A lysine sits in an exposed strand of this target, with its charged side chain and its backbone both within a binder's reach. What should a protein place against it, and against the greasier surface nearby? The target is a DUF6907 domain-containing protein from Streptomyces, and the lysine is K47 in this sequence:
Target: MTWPRSLAIDTVDHGTVVVPEPRWCTGHGWQVTPYLADVTHYSVPVKAAAMTEGHGLVEVMRARISHAPYAVKQPEPYPVVSVSADIHLDLDPAEARQVARALRVAALRLEQIAVEAARLRGGEGR
Near K47 on the target lie P45, A49, M51 and L57, with R23 and R109 adding positive charge. The starting binder is a helical miniprotein of 80 residues:
Starting design: DRISREQIESFISRLEEAIEKGSFSALEILSELVKSFPSKSDQELVELYADDVRQAIKNGNKDNAKQALKNLKDVLEELQ

Folding the sequences together gives this model.
């Protein structure tokens, strides 16, 4: 049995704290000495991308399960889906169709991660 | 000129075994997989997903590595 696990995280405001690590969390190596309220768990992301002739690889969406259990200003009592989608391109019609296909894949993958997030929240669509 | 379905299936099987054993040899297998695609554009697309597997392996998280590998497998199916 490898879970539940706890991690020791150095914080700016509370020294080293031991926090529960959700089974889906990818770790905190990216997060160096956060404030306790900023401690954030992220899942493996889902991604969708198109390969275009004129713009190469275009990542149309990235989404992950996210939870900041100690957030104060905007409390997050439950995991949420964090989505990044930022496309500013002039596409020819063939490229637009490639991106459209990737957006349809993105929608499917977003729905799938939303279902998983709902399961983690106790099976309600909150 | 294209990587064959059999080669992809072999890479996936080797990755699954290495991940189950917790072996860092999975990192070298991923590098071989990416390099096996003849076009730079295919390599870039595959690399987008391979990075997640690599990160999970380095973190020692078997469950995350399996999920990231599933995401990679979906892309590889699309390329066939």
């Amino acid at each position: 049995m490898t879970w539940p696990r706890s991690l020791a995280i150095d914080t700016v405001d509370h020294g080293t704290v031991v926090v529960p690590e959700p089974r889906w969390c990818t770790g905190h190596g990216w997060q160096v000495t956060p404030y306790l309220a900023d401690v954030t768990h992220y899942s493996v992301p889902v991604k969708a991308a198109a390969m275009t002739e004129g713009h190469g690889l275009v990542e149309v969406m990235r989404a992950r399960i996210s939870h900041a259990p100690y957030a104060v200003k905007q409390p997050e009592p439950y995991p949420v889906v964090s989505v990044s989608a930022d496309i500013h391109l002039d596409l020819d019609p063939a490229e637009a169709r490639q991106v459209a296909r990737a957006l349809r894949v993105a929608a499917l993958r977003l729905e799938q991660i939303a279902v998983e997030a709902a399961r983690l929240r106790g099976g309600e669509g909150r | 000129d294209r990587i064959s379905r059999e080669q992809i299936e072999s890479f996936i099987s080797r990755l699954e075994e290495a991940i189950e054993k917790g072996s860092f040899s999975a990192l070298e297998i991923l590098s071989e997989l990416v390099k096996s695609f003849p076009s730079k554009s295919d390599q870039e697309l595959v690399e987008l997903y391979a990075d997640d597997v690599r990160q999970a392996i380095k973190n020692g998280n078997k469950d995350n590595a399996k999920q990231a590998l599933k995401n990679l497998k979906d892309v590889l199916e699309e390329l066939q």
In the starting model, helix 3 of the binder lies along the K47 strand. L48 hydrogen-bonds to K47 through its own backbone, the Y49 side chain bonds to K47's backbone, and D52 forms a salt bridge with K47's side chain. Helix 4 adds D63, paired with the target's R23, and E78, paired with R109. The structures and outcomes here are computed, not measured: a structure prediction model scores each interface, and each verdict on binding rests on that score.

True or false: with S41L + A56M, both in helix 3, the mutant no longer binds the target as well as the starting design?

Result: False; it is predicted to bind better. S41 touches only M51 on the target, while L41 reaches M51, G56 and L57. A56 has no steady contact, and M56 now lies against T26 and V44. The likely reason is that larger nonpolar side chains cover more of a nonpolar surface. The binder's L45 also gains M51, though L48 loses L57 and N61 loses W3. The mutations arrive together, so neither can claim the credit. Both are carried forward.

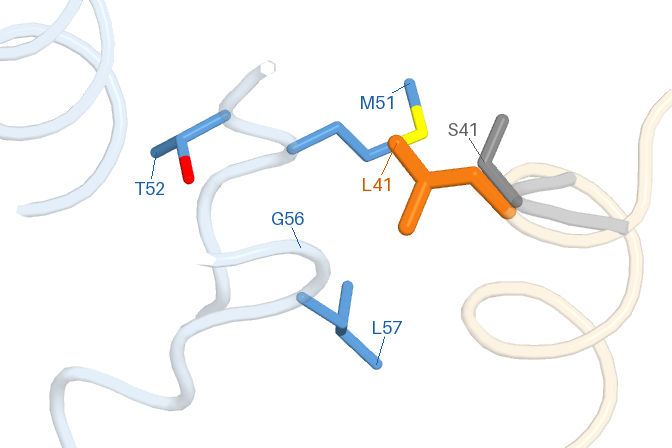
S41L beside target residues M51, T52, G56 and L57, with the old side chain gray, the new one orange and the target blue. Only one of the repeated predictions is pictured each time, with dashes for its possible hydrogen bonds; only those that persist from model to model count as bonds in the text.

Does S31->D, in helix 2 of the binder, confer improved recognition of the target?

Result: No; predicted recognition is essentially unaffected. Neither S31 nor D31 has a steady contact with the target. The mutation adds a negative charge, but apparently too far from the interface to matter. It is not carried forward.

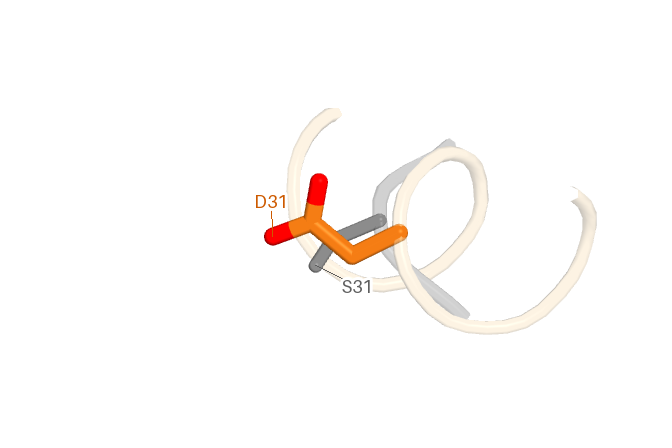
S31D on the binder, with no target residue close enough to be drawn.

Is the effect of D63->E + E78->V on affinity positive, negative, or null?

Result: Negative, by prediction. Both positions are in helix 4. In the best design so far, D63 pairs with R23, and E78 pairs with R109 while also resting against V105. In the mutant, neither E63 nor V78 keeps a steady contact, and Y49 loses a hydrogen bond to R109. Valine has no charge to offer an arginine, which probably contributes. Glutamate does keep the charge, so its lost contact must have some other cause, and the pair doesn't show which mutation costs more. Both are dropped.

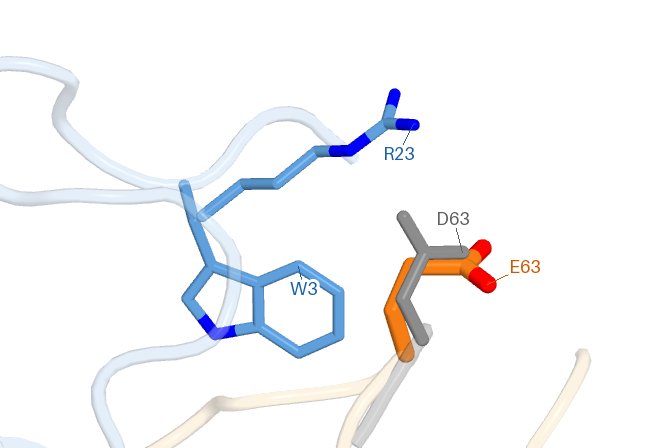
D63E near target residues W3 and R23.

True or false: with L15->I + E17->S + L45->F, the mutant no longer binds as well as the best design so far?

Result: False; the model expects it to bind better. Positions 15 and 17, in helix 1, have no steady target contact before or after. Position 45, in helix 3, is at the interface: L45 covers M51 and L57, and F45 covers those two plus A49. A larger, aromatic side chain plausibly suits this nonpolar patch. Y49 loses its hydrogen bond to R109, yet the design still gains overall. F45 is the obvious suspect, but no mutant here tests it alone. All three mutations are carried forward.

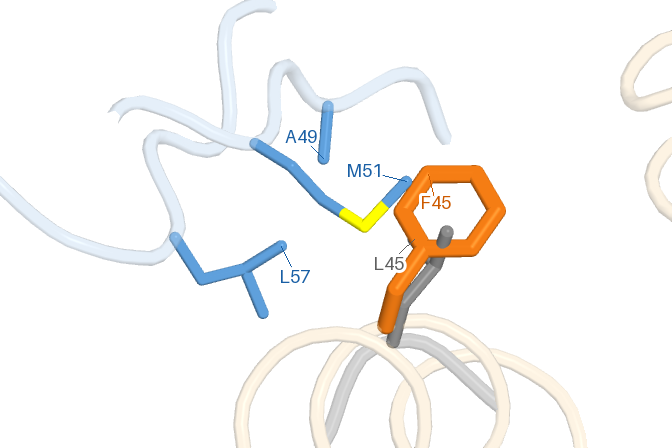
L45F against target residues A49, M51 and L57.

Does Y49->A + D63->K + A68->V confer improved recognition?

Result: No; predicted recognition worsens greatly. Before the change, Y49 in helix 3 bonds to K47's backbone and lies against that residue. In helix 4, D63 has no steady contact in this version of the design, and A68 only grazes V44. Afterward, the model can't place the binder with confidence, so the new contacts can't be read. Alanine is too small to replace what tyrosine does at K47, a likely part of the loss. The other two mutations may share the blame, and all three are dropped.

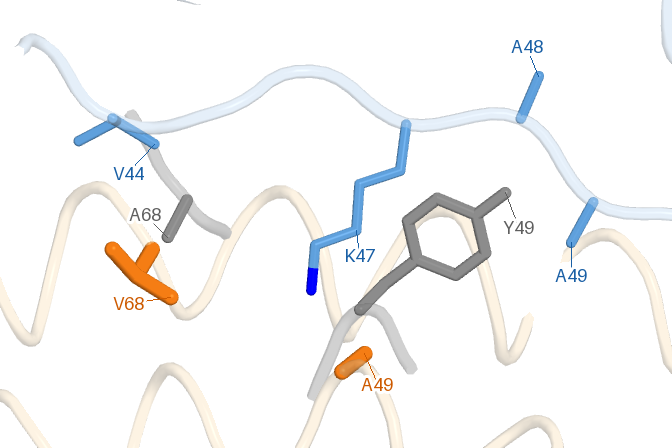
Y49A and A68V near target residues V44, K47, A48 and A49.

Is the effect of E28->D + E47->K + K62->P on affinity positive, negative, or null?

Result: Null, or close to it, by prediction. These positions lie in helices 2, 3 and 4 of the binder, and none has a steady target contact in either version. That fits the flat outcome, even though two of the mutations change charge. N59 picks up a hydrogen bond to the backbone of T26, with no visible benefit to the ranking. The best design so far stays as it is.

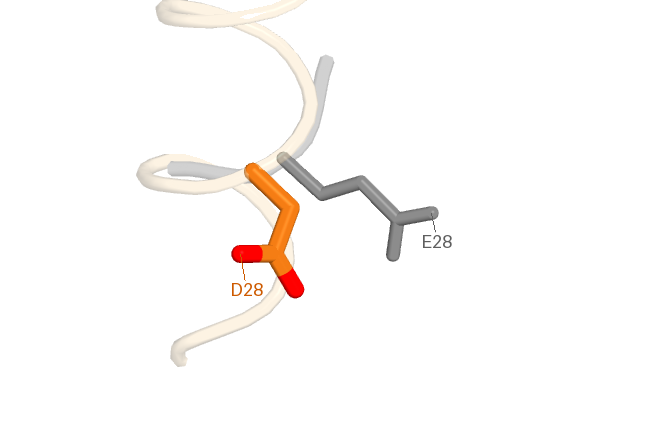
E28D on the binder, with no target residue close enough to be drawn.

True or false: with D52->G + L79->P, the mutant no longer binds as well as the best design so far?

Result: True; it is predicted to bind far less well. D52, in helix 3, touches P45 and forms the salt bridge with K47. G52 does neither, since glycine brings no side chain and no charge. Near the end of helix 4, L79 has only a slight contact with M51, and P79 trades it for an equally slight one with R101. Losing the partner of K47 is a reasonable explanation, but proline can also disturb a helix, so the blame stays shared. Neither mutation is kept.

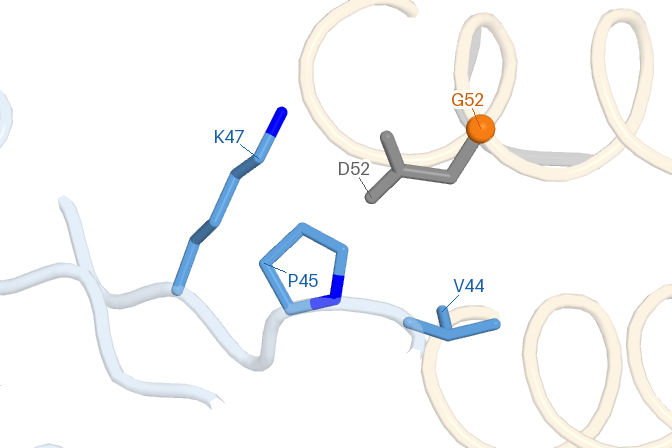
D52G near target residues V44, P45 and K47.

Does F45->M + D63->K + D74->L confer improved recognition?

Result: No; predicted recognition worsens. M45 keeps all three of F45's neighbors, A49, M51 and L57. L74, in helix 4, grazes R109 just as D74 does. The clearest change is at position 63, where lysine now puts a positive charge close to the target's R23. Repulsion there is a plausible cause, though not an isolated one. Notice that Y49 regains its bond to R109 and L79 settles against M51, and the mutant still loses. All three mutations are dropped.

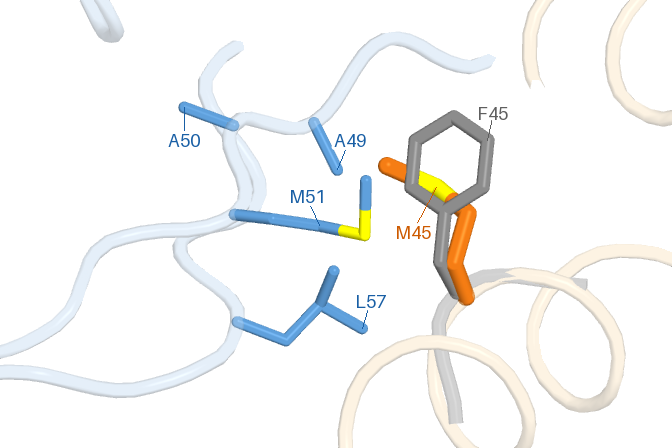
F45M near target residues A49, A50, M51 and L57.

Is the effect of E44->P + F45->V + D74->E on affinity positive, negative, or null?

Result: Negative, and strongly so, by prediction. In helix 3, P44 gains contact with M51, where E44 only brushes L57. V45 keeps M51 and L57 but loses A49, as might be expected of a smaller side chain. Nearby, L41 loses G56 and L57. In helix 4, E74 keeps the same slight contact with R109 that D74 has. The nonpolar contact shrinks overall, but the trio doesn't tell us whether P44 or V45 does more harm. None is carried forward.

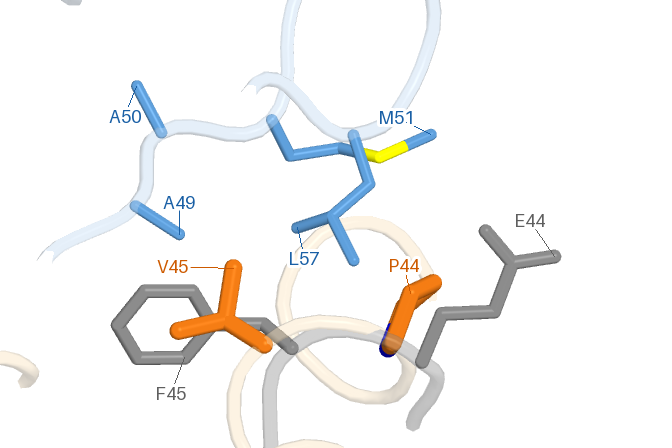
F45V and E44P near target residues A49, A50, M51 and L57.

True or false: with R2->S, the mutant no longer binds as well as the best design so far?

Result: False; it is predicted to bind about equally well. Position 2 is in a loop at the start of the binder, and neither arginine nor serine makes a steady contact there. Removing a positive charge so far from the target appears to cost nothing. The best design so far keeps R2.

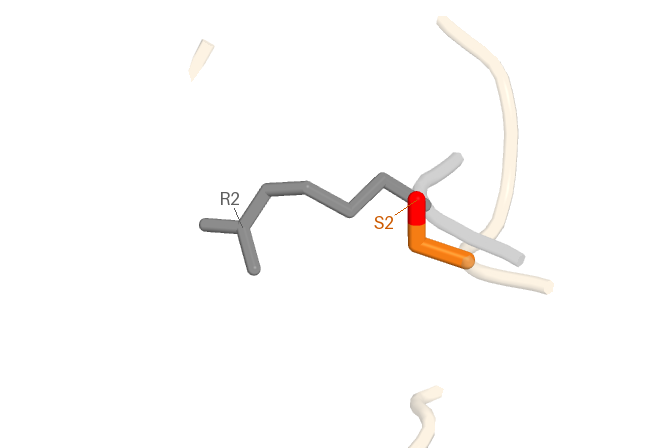
R2S on the binder, with no target residue close enough to be drawn.

Does L41->V, a single mutation in helix 3, confer improved recognition?

Result: No; predicted recognition worsens. L41 reaches M51, G56 and L57, while V41 holds only M51. Both side chains are nonpolar, so the likely difference is size: valine is shorter and covers less. Because nothing else changes, the loss belongs to this position. L41 stays.

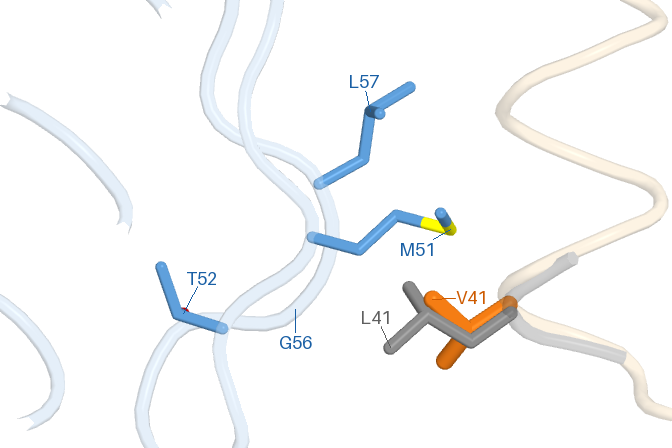
L41V near target residues M51, T52, G56 and L57.

Is the effect of D63->Q + L79->I on affinity positive, negative, or null?

Result: Roughly null, by prediction. In helix 4, D63 has no steady contact in the best design so far, while Q63 hydrogen-bonds to R23. I79 gives up the slight contact L79 has with M51. A polar, uncharged residue seems acceptable opposite R23, at least in this pairing, though a small gain and a small loss could be canceling out. Neither mutation is adopted.

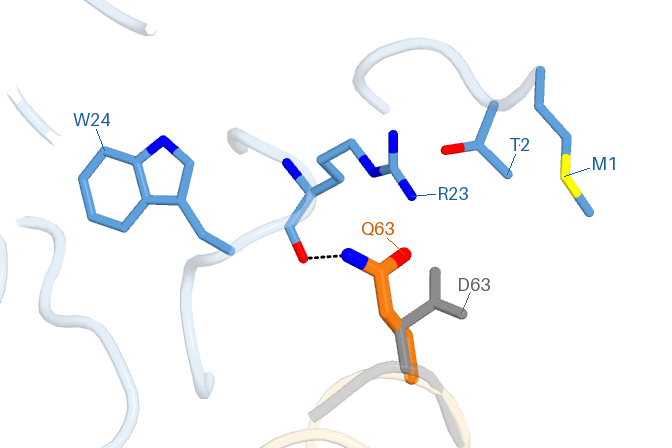
D63Q near target residues M1, T2, R23 and W24.

True or false: with N64->H, the mutant no longer binds as well as the best design so far?

Result: False; the prediction puts the two about level. N64, in helix 4, hydrogen-bonds to the backbone of C25 and lies against V44. H64 bonds to the backbone of R23 instead, and touches both T26 and V44. N59 also gains a bond to T26's backbone. Both side chains are polar and can hydrogen-bond, which may be why the exchange comes out even. N64 is retained.

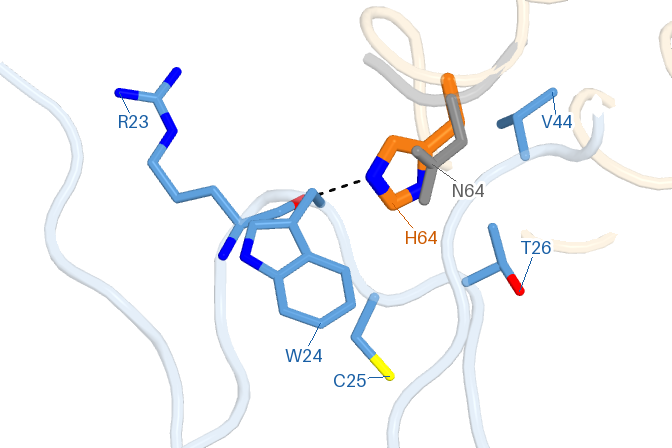
N64H near target residues R23, W24, C25, T26 and V44.

Does L48->M + D52->N, both in helix 3, confer improved recognition?

Result: No; predicted recognition worsens greatly. L48 lies against K47 and bonds to it through the binder's backbone, while D52 touches P45 and forms the salt bridge with K47. In the mutant, the model is no longer sure where the binder sits, so its contacts tell us nothing. Asparagine resembles aspartate in size but lacks the charge to pair with lysine, a likely part of the loss. M48 may contribute too. Both mutations are dropped.

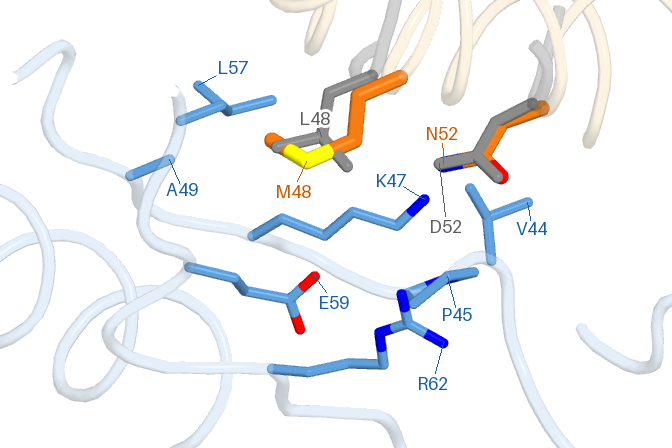
L48M and D52N near target residues V44, P45, K47, A49, L57, E59 and R62.

Is the effect of V75->A on affinity positive, negative, or null?

Result: Positive, by prediction. Position 75, in helix 4, only grazes R109, with valine or with alanine, so its own contacts don't explain the gain. The changes are elsewhere: Y49 bonds to R109 again, and L79 settles against M51. Perhaps the smaller residue lets its surroundings adjust, but those same two contacts also appear in the losing F45->M + D63->K + D74->L mutant, so they aren't enough by themselves. A75 is carried forward.

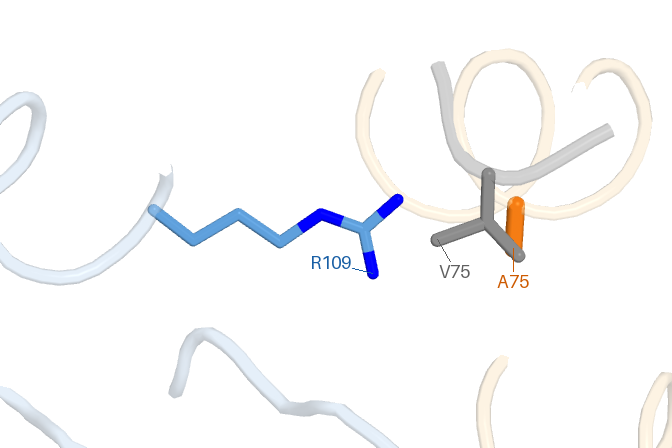
V75A near target residue R109.

True or false: with L41->Q + D63->Q, the mutant no longer binds as well as the best design so far?

Result: True; it is predicted to bind less well. Q41 keeps M51 but loses G56 and L57, and a polar side chain is probably a poor match for this nonpolar patch. In the best design so far, D63 now forms a salt bridge with R23, and Q63 leaves only a slight contact. L79 also loses M51. The two mutations can't be separated here, and neither is kept.

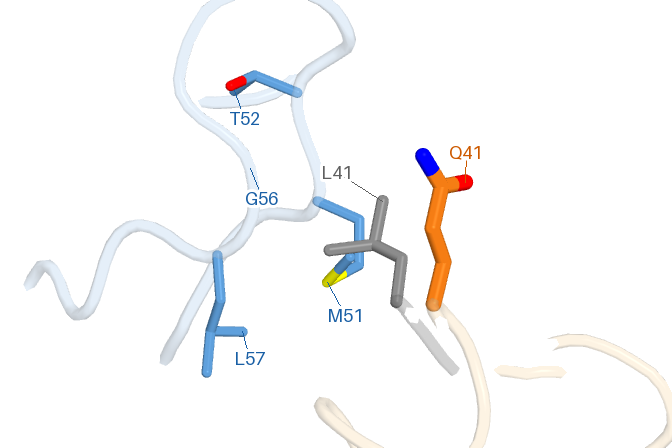
L41Q near target residues M51, T52, G56 and L57.

Does N61->F, in the loop before helix 4, confer improved recognition?

Result: No; predicted recognition worsens. N61 lightly touches W3, R23 and C25, while F61 moves against T26. The mutant trades a small polar residue for a large aromatic one and gains a firmer contact, yet it still loses. The contacts alone don't explain why. N61 stays.

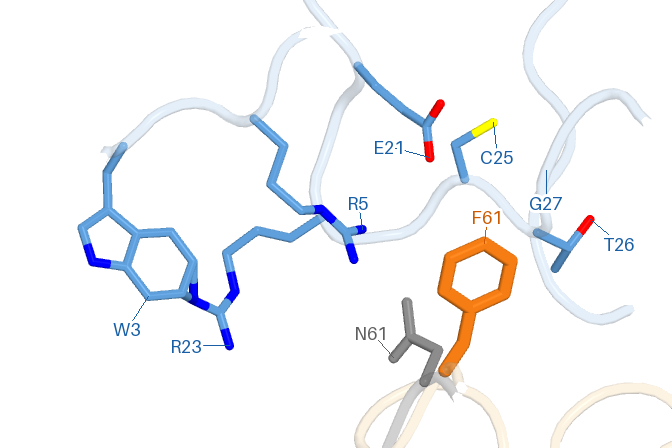
N61F near target residues W3, R5, E21, R23, C25, T26 and G27.

So which design finishes on top? It is the one carrying S41->L + A56->M + L15->I + E17->S + L45->F + V75->A, and it is predicted to bind far better than the starting design.
Final design: DRISREQIESFISRIESAIEKGSFSALEILSELVKSFPSKLDQEFVELYADDVRQMIKNGNKDNAKQALKNLKDALEELQ

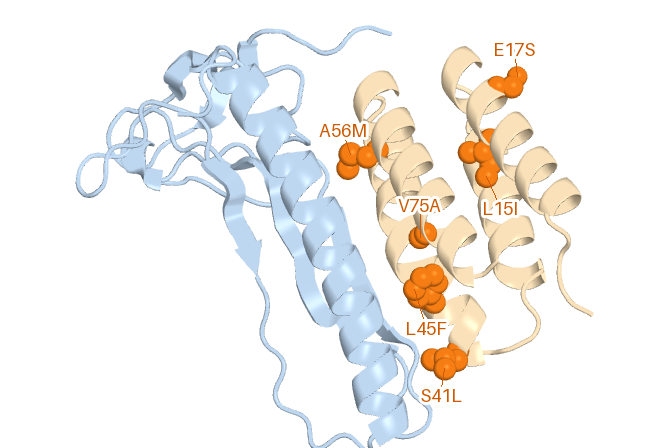
The whole final complex, with the target pale blue, the binder pale orange and the side chains that differ from the start shown as orange spheres.

What, then, does this target want from a binder? The predictions favor a nonpolar face on helix 3 against M51, G56 and L57. Leucine at 41 is the best-supported choice: valine alone does worse, and glutamine does worse in a pair. Phenylalanine at 45 looks favorable, and methionine at 56 may help near T26 and V44, though neither is tested alone.

Around K47, the predictions favor keeping L48, Y49 and an acid at 52. Every mutant that alters one of them falls far behind, though always with other mutations present. Opposite R109, an acid at 78 looks worth keeping, with the same caution. Opposite R23, aspartate at 63 serves well and glutamine may be tolerated, while lysine looks risky. At 64, asparagine and histidine come out level, so a polar residue that can hydrogen-bond seems to be enough. N59 and N71 also reach target backbone, at T26 and P45, but neither is ever mutated.

What is best avoided? The predictions speak against shrinking or polarizing position 41, removing the charge at 52, and placing a bulky aromatic at 61. They favor small alanine at 75, for reasons the contacts leave open. Positions far from the target, such as 2 and 31, can apparently change with little effect.